# Substitutions in a minibinder against the molybdopterin synthase sulfur carrier subunit

The starting design is a 70-residue helical minibinder that lays its second and third helices against the target, the molybdopterin synthase sulfur carrier subunit from Endopterygota.

Target sequence: MMDGESRDSLVKILFFAKARELSGLKESRAKLPANISYQSLLDTIIEKFGLESIRDSVILSLNEEYLAANGTLNLSDQDEIAVIPPLSGG

Starting design: SAMEDFINELFREYGAPDTEALRDLLRAVWRESETEREARRNVRRVMKVAAPRIAELEREYGIRFGGAAQ

This is the structural model for those sequences.
């Protein structure tokens, strides 16, 4: 098994508010391809943690920085992704 | 309260639109945290991400409502 060379990274996932309620978790870890598109990252998190109901409005951050919905990411084992529920009450 | 005072401070610091929806989100994050130190860290973390997201959404909606923006 190859260790960390553009393969998988084990990243920490943090859940807040509604995302914490839906996932039932305060935090978790997910094995993700180290090089991953934003869309694939989102799809993986939504599916793995049961977040379909907030898919269209959920906010992701990487290491406390907002992730715009574009491009590709380079993840490492020390990375932290926060899942923040939608800002609108409707 | 310490929670409301800190949230008010963050709105001043980050300049995000002061909406009830964002306040409710920040309150929920504060209340679910185990300690006040953790609450302050988590609420700041959420505001730090939410502010640029709101700005992006406002630009996007303006573009769609007013046609293509340049």
């Amino acid at each position: 098994m190859m260790d960390g060379e553009s393969r998988d990274s084990l990243v920490k996932i943090l859940f807040f508010a509604k995302a914490r309620e839906l996932s039932g978790l305060k935090e978790s870890r997910a094995k993700l391809p180290a090089n991953i598109s934003y869309q694939s990252l989102l799809d993986t998190i939504i599916e793995k943690f049961g977040l379909e109901s907030i898919r269209d409005s959920v906010i992701l951050s990487l290491n406390e920085e907002y992730l715009a919905a574009n491009g590709t990411l380079n993840l490492s084992d020390q990375d932290e992704i926060a899942v923040i529920p939608p800002l609108s009450g409707g | 309260s310490a929670m409301e005072d800190f949230i008010n401070e963050l709105f001043r610091e980050y300049g995000a639109p002061d909406t009830e929806a964002l306040r409710d989100l920040l309150r929920a994050v504060w209340r679910e945290s185990e300690t006040e130190r953790e609450a302050r860290r988590n609420v700041r973390r959420v505001m730090k991400v939410a502010a640029p997201r709101i700005a992006e959404l406002e630009r996007e909606y303006g573009i769609r409502f007013g046609g293509a923006a340049q």

Helix 2 runs from target Ser88 and Pro85 to Phe16 and Arg20. Helix 3 covers target Phe16, Ile84 and Tyr66 and forms salt bridges with Lys26, Glu64 and Glu80. All structures here are modeled, and every effect on binding is a prediction drawn from them rather than a measurement. Each variant is made from, and compared with, the best design so far, called the working design.

## L25G and R53Q

Binder Leu25 in helix 2 rests on target Pro85, and binder Arg53 in helix 3 lies against target Ile59 and Tyr66. Substituting both gives a large predicted loss. The binder can no longer be placed reliably. Glycine probably costs packing and helix stability, but its effect cannot be separated from that of glutamine.

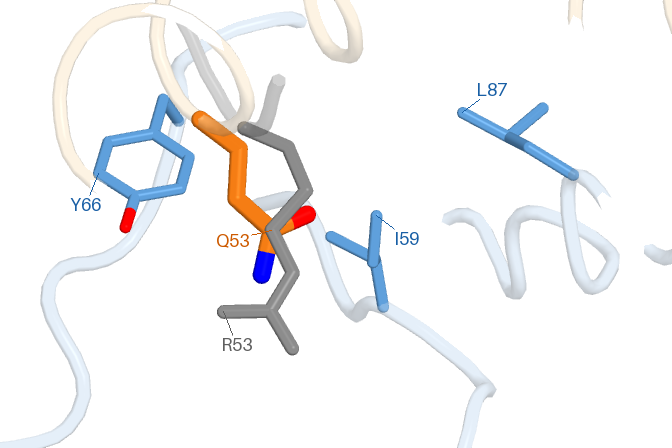
R53Q with target Ile59, Tyr66 and Leu87; close-ups show the old side chain in gray, the new one in orange and target residues in blue. Only one of the repeated predictions is pictured each time, with dashes for its possible hydrogen bonds; the text counts only contacts that most of the models share.

## A21D and R41V

Binder Ala21 in helix 2 touches target Ser88, while binder Arg41 in helix 3 forms a salt bridge with target Glu64. Predicted binding is improved, and this variant becomes the working design. Asp21 still touches target Ser88, and Val41 makes no lasting target contact, so the contacts do not explain the gain.

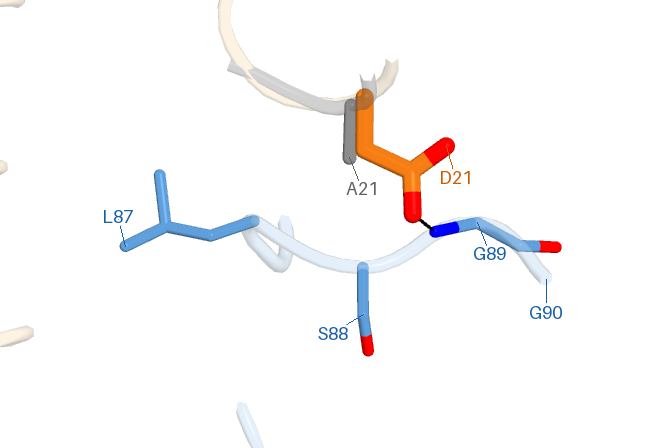
A21D with target Leu87, Ser88, Gly89 and Gly90.

## E32D

Binder Glu32 in helix 2 lies against target Phe16 and Arg20 and hydrogen-bonds to the backbone of target Ala17. It also holds Arg20 through a salt bridge and a backbone hydrogen bond. With aspartate, the design is predicted to bind far worse. Only the packing and backbone bond with Arg20 remain, suggesting that the shorter side chain cannot carry its charge far enough.

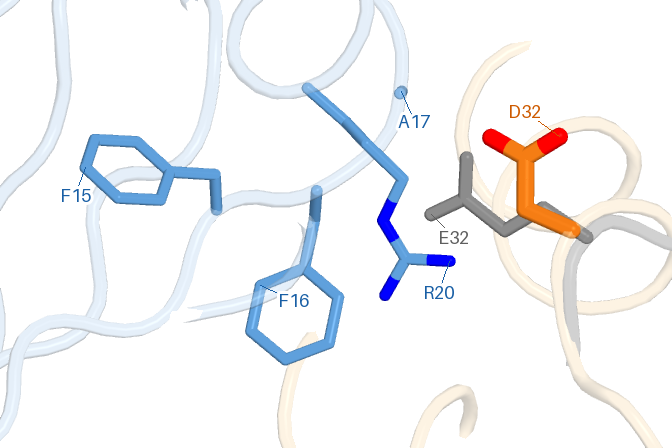
E32D with target Phe15, Phe16, Ala17 and Arg20.

## E32G

Glycine removes the binder Glu32 side chain, which engages target Phe16, Ala17 and Arg20. Predicted binding is greatly reduced. Gly32 keeps only the backbone bond to Arg20. Binder Ala28 now meets target Ala17, and binder Glu38 loses its salt bridge to target Lys26. The missing glutamate interactions are the likely cause.

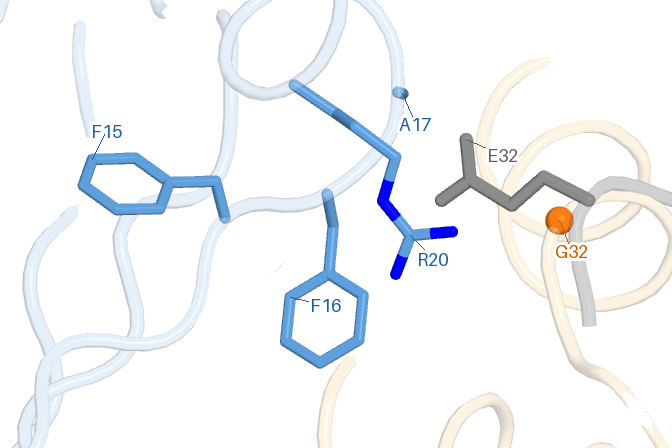
E32G with target Phe15, Phe16, Ala17 and Arg20.

## Q70H

Gln70, in the loop at the binder's C terminus, has no stable contact with the target. Histidine leaves predicted binding essentially unchanged and is not carried forward. It makes no steady contact either, consistent with a position outside the interface.

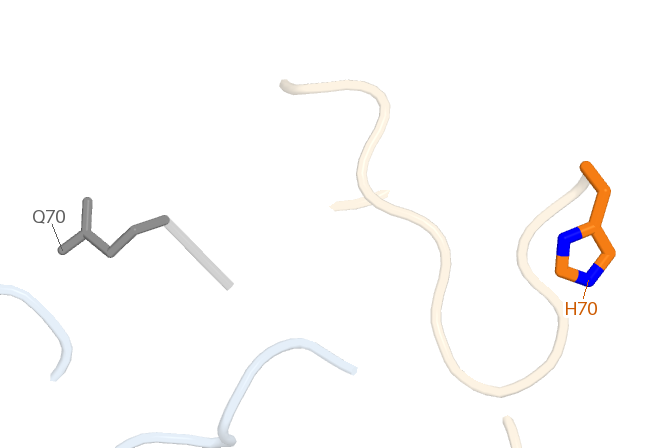
Q70H, with the old binder superimposed on the new pose and no target residue near enough to draw.

## L25F

Phenylalanine replaces binder Leu25, which sits on target Pro85. By the model, this variant is much less likely to bind. The ring reaches target Ala17, Ile84, Pro85 and Leu87, and binder Val49 gains target Glu64. However, binder Val46 loses target Ile84, and binder Pro52 and Glu56 lose their packing and hydrogen bond, respectively, with target Tyr66. The added bulk may unseat helix 3.

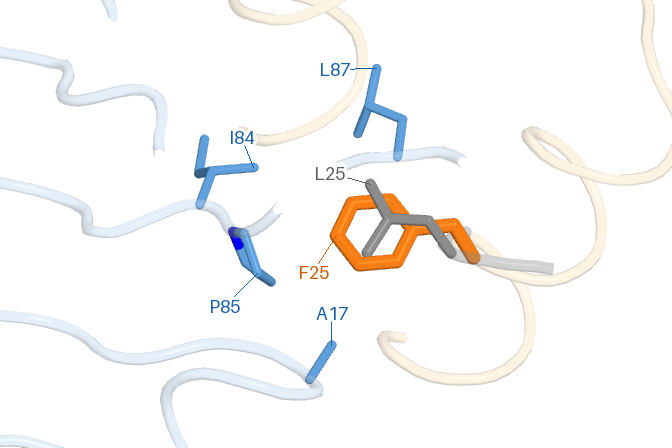
L25F with target Ala17, Ile84, Pro85 and Leu87.

## D21A

Binder Asp21, in contact with target Ser88, reverts to alanine while Val41 stays. The result is a predicted loss, so Asp21 is retained. Alanine touches the same serine. This comparison isolates a contribution from aspartate, although the contacts do not reveal its source.

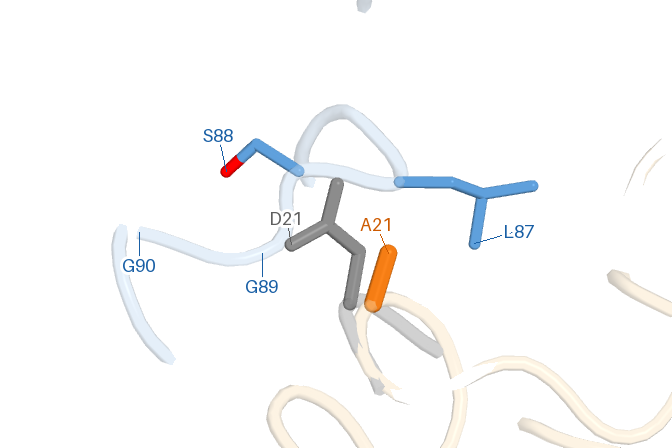
D21A with target Leu87, Ser88, Gly89 and Gly90.

## Q70Y

Tyrosine replaces binder Gln70, which lacks a regular partner on the target. Predicted binding is about the same, and the working design keeps glutamine. Like histidine, tyrosine finds no steady contact, probably because the terminus lies too far away.

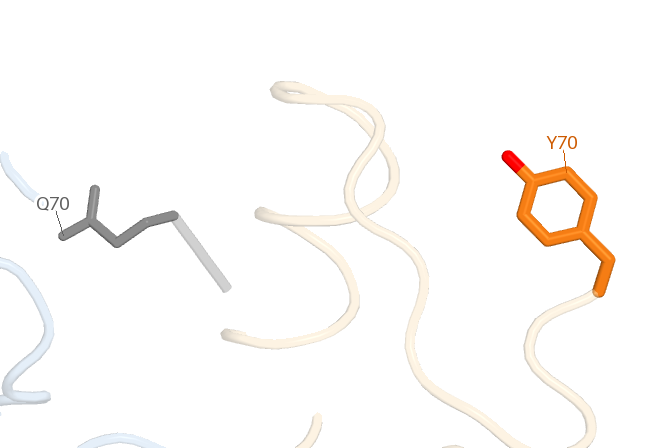
Q70Y, with the old binder superimposed on the new pose and no target residue near enough to draw.

## L25R and K48Y

Binder Leu25 contacts target Pro85, and binder Lys48 in helix 3 pairs with the charge of target Glu64. The double variant is predicted to bind much worse. No dependable pose emerges. A charge in a nonpolar site, the removal of a salt bridge, or both could be responsible.

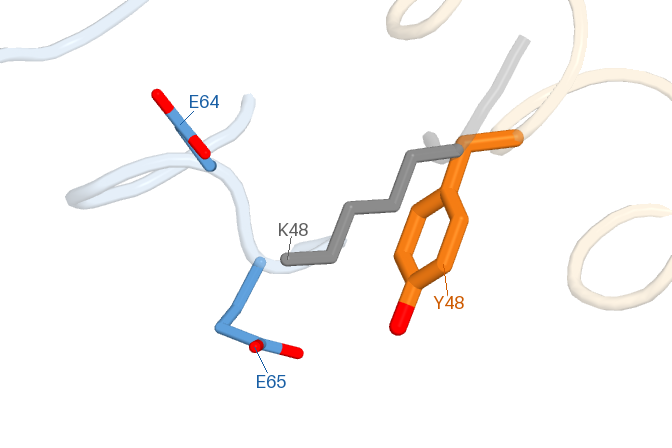
K48Y with target Glu64 and Glu65, the variant superimposed on the earlier design's pose.

## E32L and P52S

Binder Glu32 engages target Phe16, Ala17 and Arg20, while binder Pro52 in helix 3 leans on target Tyr66. Together the substitutions bring a large predicted loss. Leu32 touches target Ala17 and Glu21 and keeps the backbone bond to Arg20, but cannot form a salt bridge. Ser52 hydrogen-bonds to the backbone of target Tyr66, while binder Arg53 and Glu56 lose their hydrogen bonds to that residue. Target Leu87 trades binder Ile54 for Leu25, and binder Val49 gains target Glu64. Losing the carboxylate plausibly matters, though serine may contribute.

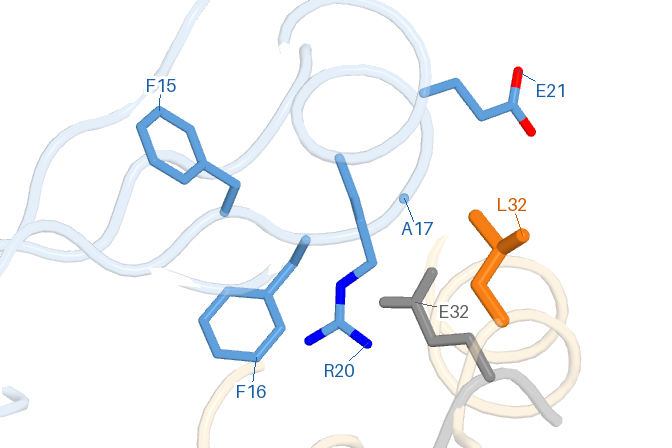
E32L with target Phe15, Phe16, Ala17, Arg20 and Glu21.

## E32W

Tryptophan takes the place of binder Glu32 beside target Phe16, Ala17 and Arg20. Predicted binding falls sharply. The model finds no convincing placement, perhaps because the bulky ring both crowds the site and lacks glutamate's charge.

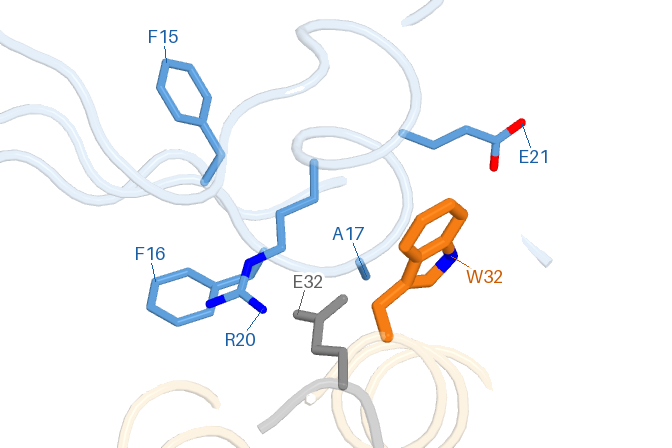
E32W with target Phe15, Phe16, Ala17, Arg20 and Glu21.

## R45L

Binder Arg45 in helix 3 lies across target Phe16 and Glu64 and forms salt bridges with Glu64 and Glu80. Leucine yields a predicted gain and joins Asp21 and Val41 in the working design. It preserves the packing without either bridge. A compact nonpolar side chain may suit the Phe16 surface better, and exposed salt bridges often add little because water competes for the charges.

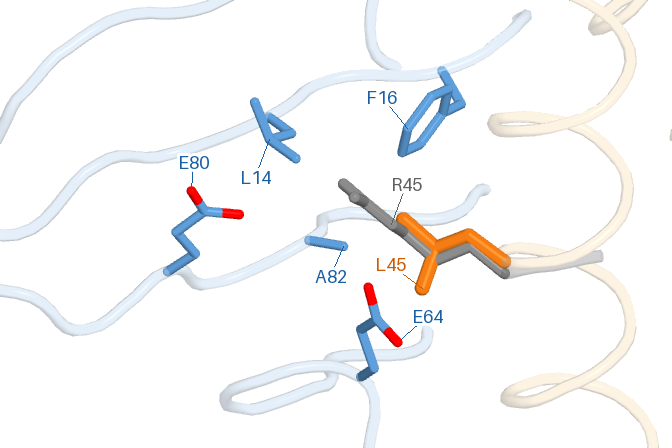
R45L with target Leu14, Phe16, Glu64, Glu80 and Ala82.

## A28E and I54F

Binder Ala28 in helix 2 grazes target Ala17, and binder Ile54 in helix 3 rests against target Leu87. The model makes this variant far less likely to bind. Glu28 presses on Ala17 but approaches target Glu21, while Phe54 keeps the Leu87 contact. Binder Asp21 shifts from target Ser88 to Leu87, target Lys26 switches from binder Glu38 to Glu34, and binder Val49 gains target Glu64. Repulsion between the neighboring glutamates is a plausible cause, but neither substitution is tested alone.

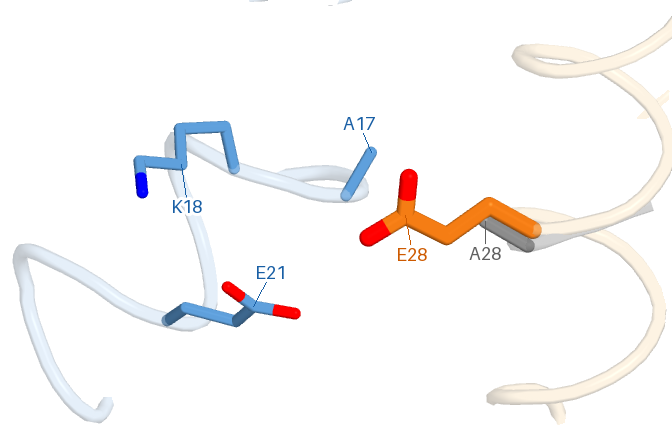
A28E with target Ala17, Lys18 and Glu21.

## A50Y

Binder Ala50 in helix 3 only brushes target Leu87 in the working design. With tyrosine, predicted binding is reduced. Tyr50 contacts target Ile59, Ile84 and Leu87 and hydrogen-bonds to the backbone of Pro85 and Leu87. Target Leu87 gains binder Asp21, Leu22 and Leu25 but loses Ile54, and Asp21 leaves target Ser88. This rearrangement may cost more than the new contacts return.

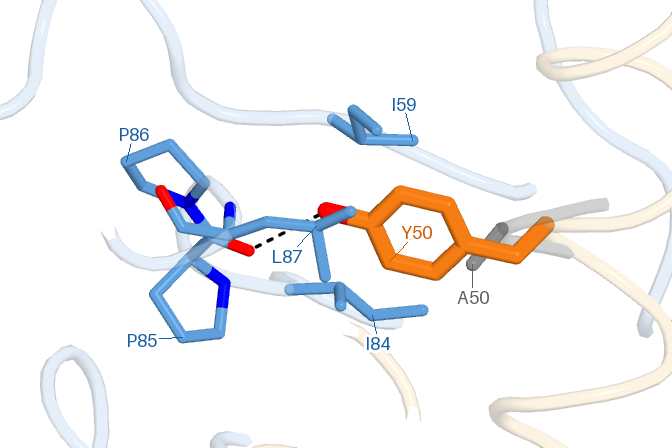
A50Y with target Ile59, Ile84, Pro85, Pro86 and Leu87.

## L25K and R53W

Binder Leu25 covers target Pro85, and binder Arg53 lies along target Ile59 and Tyr66, hydrogen-bonding to the latter. A large predicted loss follows the two substitutions. The binder's placement becomes uncertain. This fits a preference for a medium-sized nonpolar residue at position 25, although tryptophan could also disrupt the Tyr66 site.

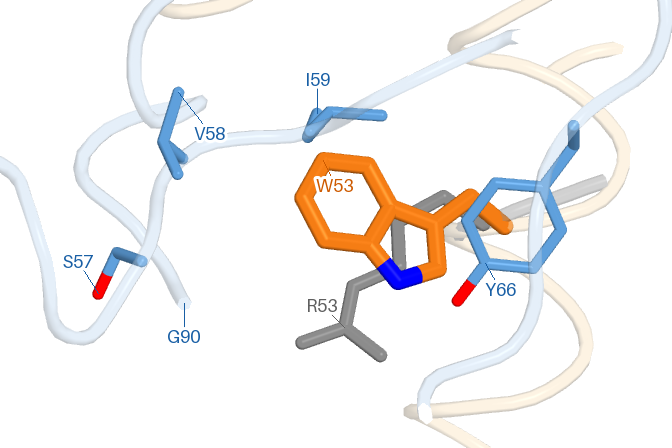
R53W with target Ser57, Val58, Ile59, Tyr66 and Gly90, the variant superimposed on the earlier design's pose.

## N42S and L45F

Binder Asn42 and Leu45, a turn apart in helix 3, both contact target Phe16. The variant is predicted to bind far worse. Ser42 scarcely reaches Phe16, while Phe45 keeps target Phe16 and Glu64 and adds Ala82. Binder Glu32 loses its backbone bond to target Arg20, binder Lys48 loses packing against target Glu64, and binder Asp21 gains target Leu87. The pair probably disturbs the fit around Phe16, with each one's share unresolved.

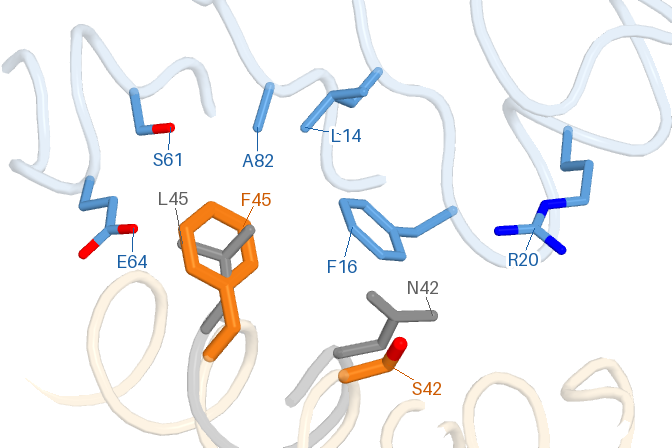
L45F and N42S with target Leu14, Phe16, Arg20, Ser61, Glu64 and Ala82.

## V46Y

Binder Val46 in helix 3 nestles against target Phe16 and Ile84. Tyrosine greatly reduces predicted binding. No reliable complex is obtained, suggesting that this central site has no room for a large ring.

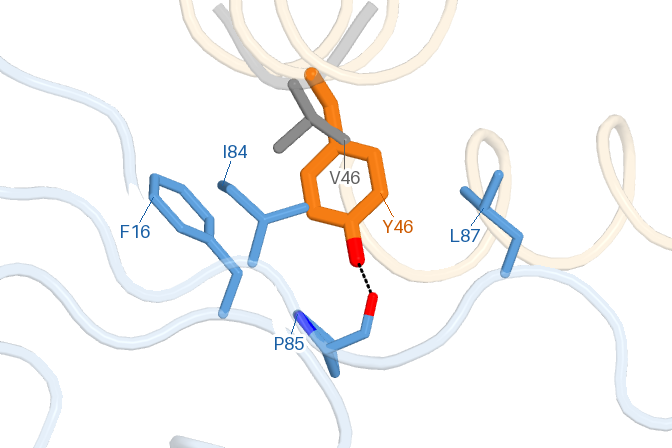
V46Y with target Phe16, Ile84, Pro85 and Leu87.

## The design carrying A21D, R41V and R45L

The best design overall has a confidently modeled interface and is predicted to bind far better than the starting design.

Final sequence: SAMEDFINELFREYGAPDTEDLRDLLRAVWRESETEREARVNVRLVMKVAAPRIAELEREYGIRFGGAAQ

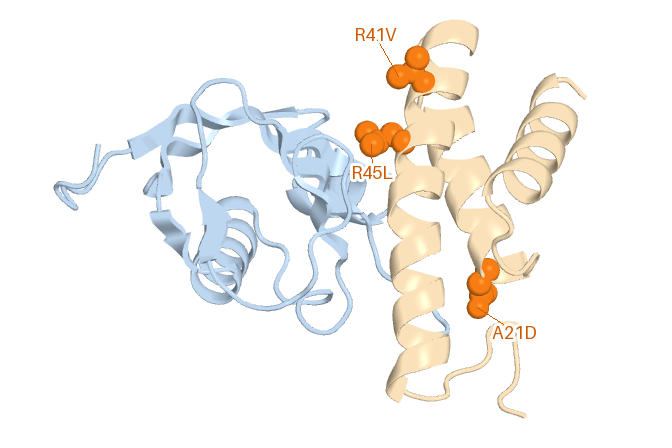
The final complex, with the target in pale blue, the binder in pale orange and side chains that differ from the start as orange spheres.

The predictions favor a closely fitted, mostly aliphatic surface over target Phe16, Ile84 and Pro85, supplied by binder Leu25, Val29, Leu45, Val46 and Val49, with Asn42 alongside. Leucine is preferred to arginine at position 45 despite the lost salt bridges. Among the binder's polar residues, position 32 calls for the length and charge of glutamate to engage target Ala17 and Arg20, and aspartate is favored over alanine at position 21. Binder Lys48 at target Glu64, binder Pro52 and Arg53 at target Tyr66, and binder Ile54 at target Leu87 are reasonable to keep, though they are changed only in paired substitutions.

The predictions disfavor aromatic rings at binder positions 25, 32, 46 and 50, even where these add contacts. Paired substitutions also caution, less firmly, against glycine or a positive charge at position 25 and an acidic residue at position 28 near target Glu21. Position 70 appears indifferent to the changes tried. Overall, the model favors side chains that fit the available space and preserve the Glu32 interactions.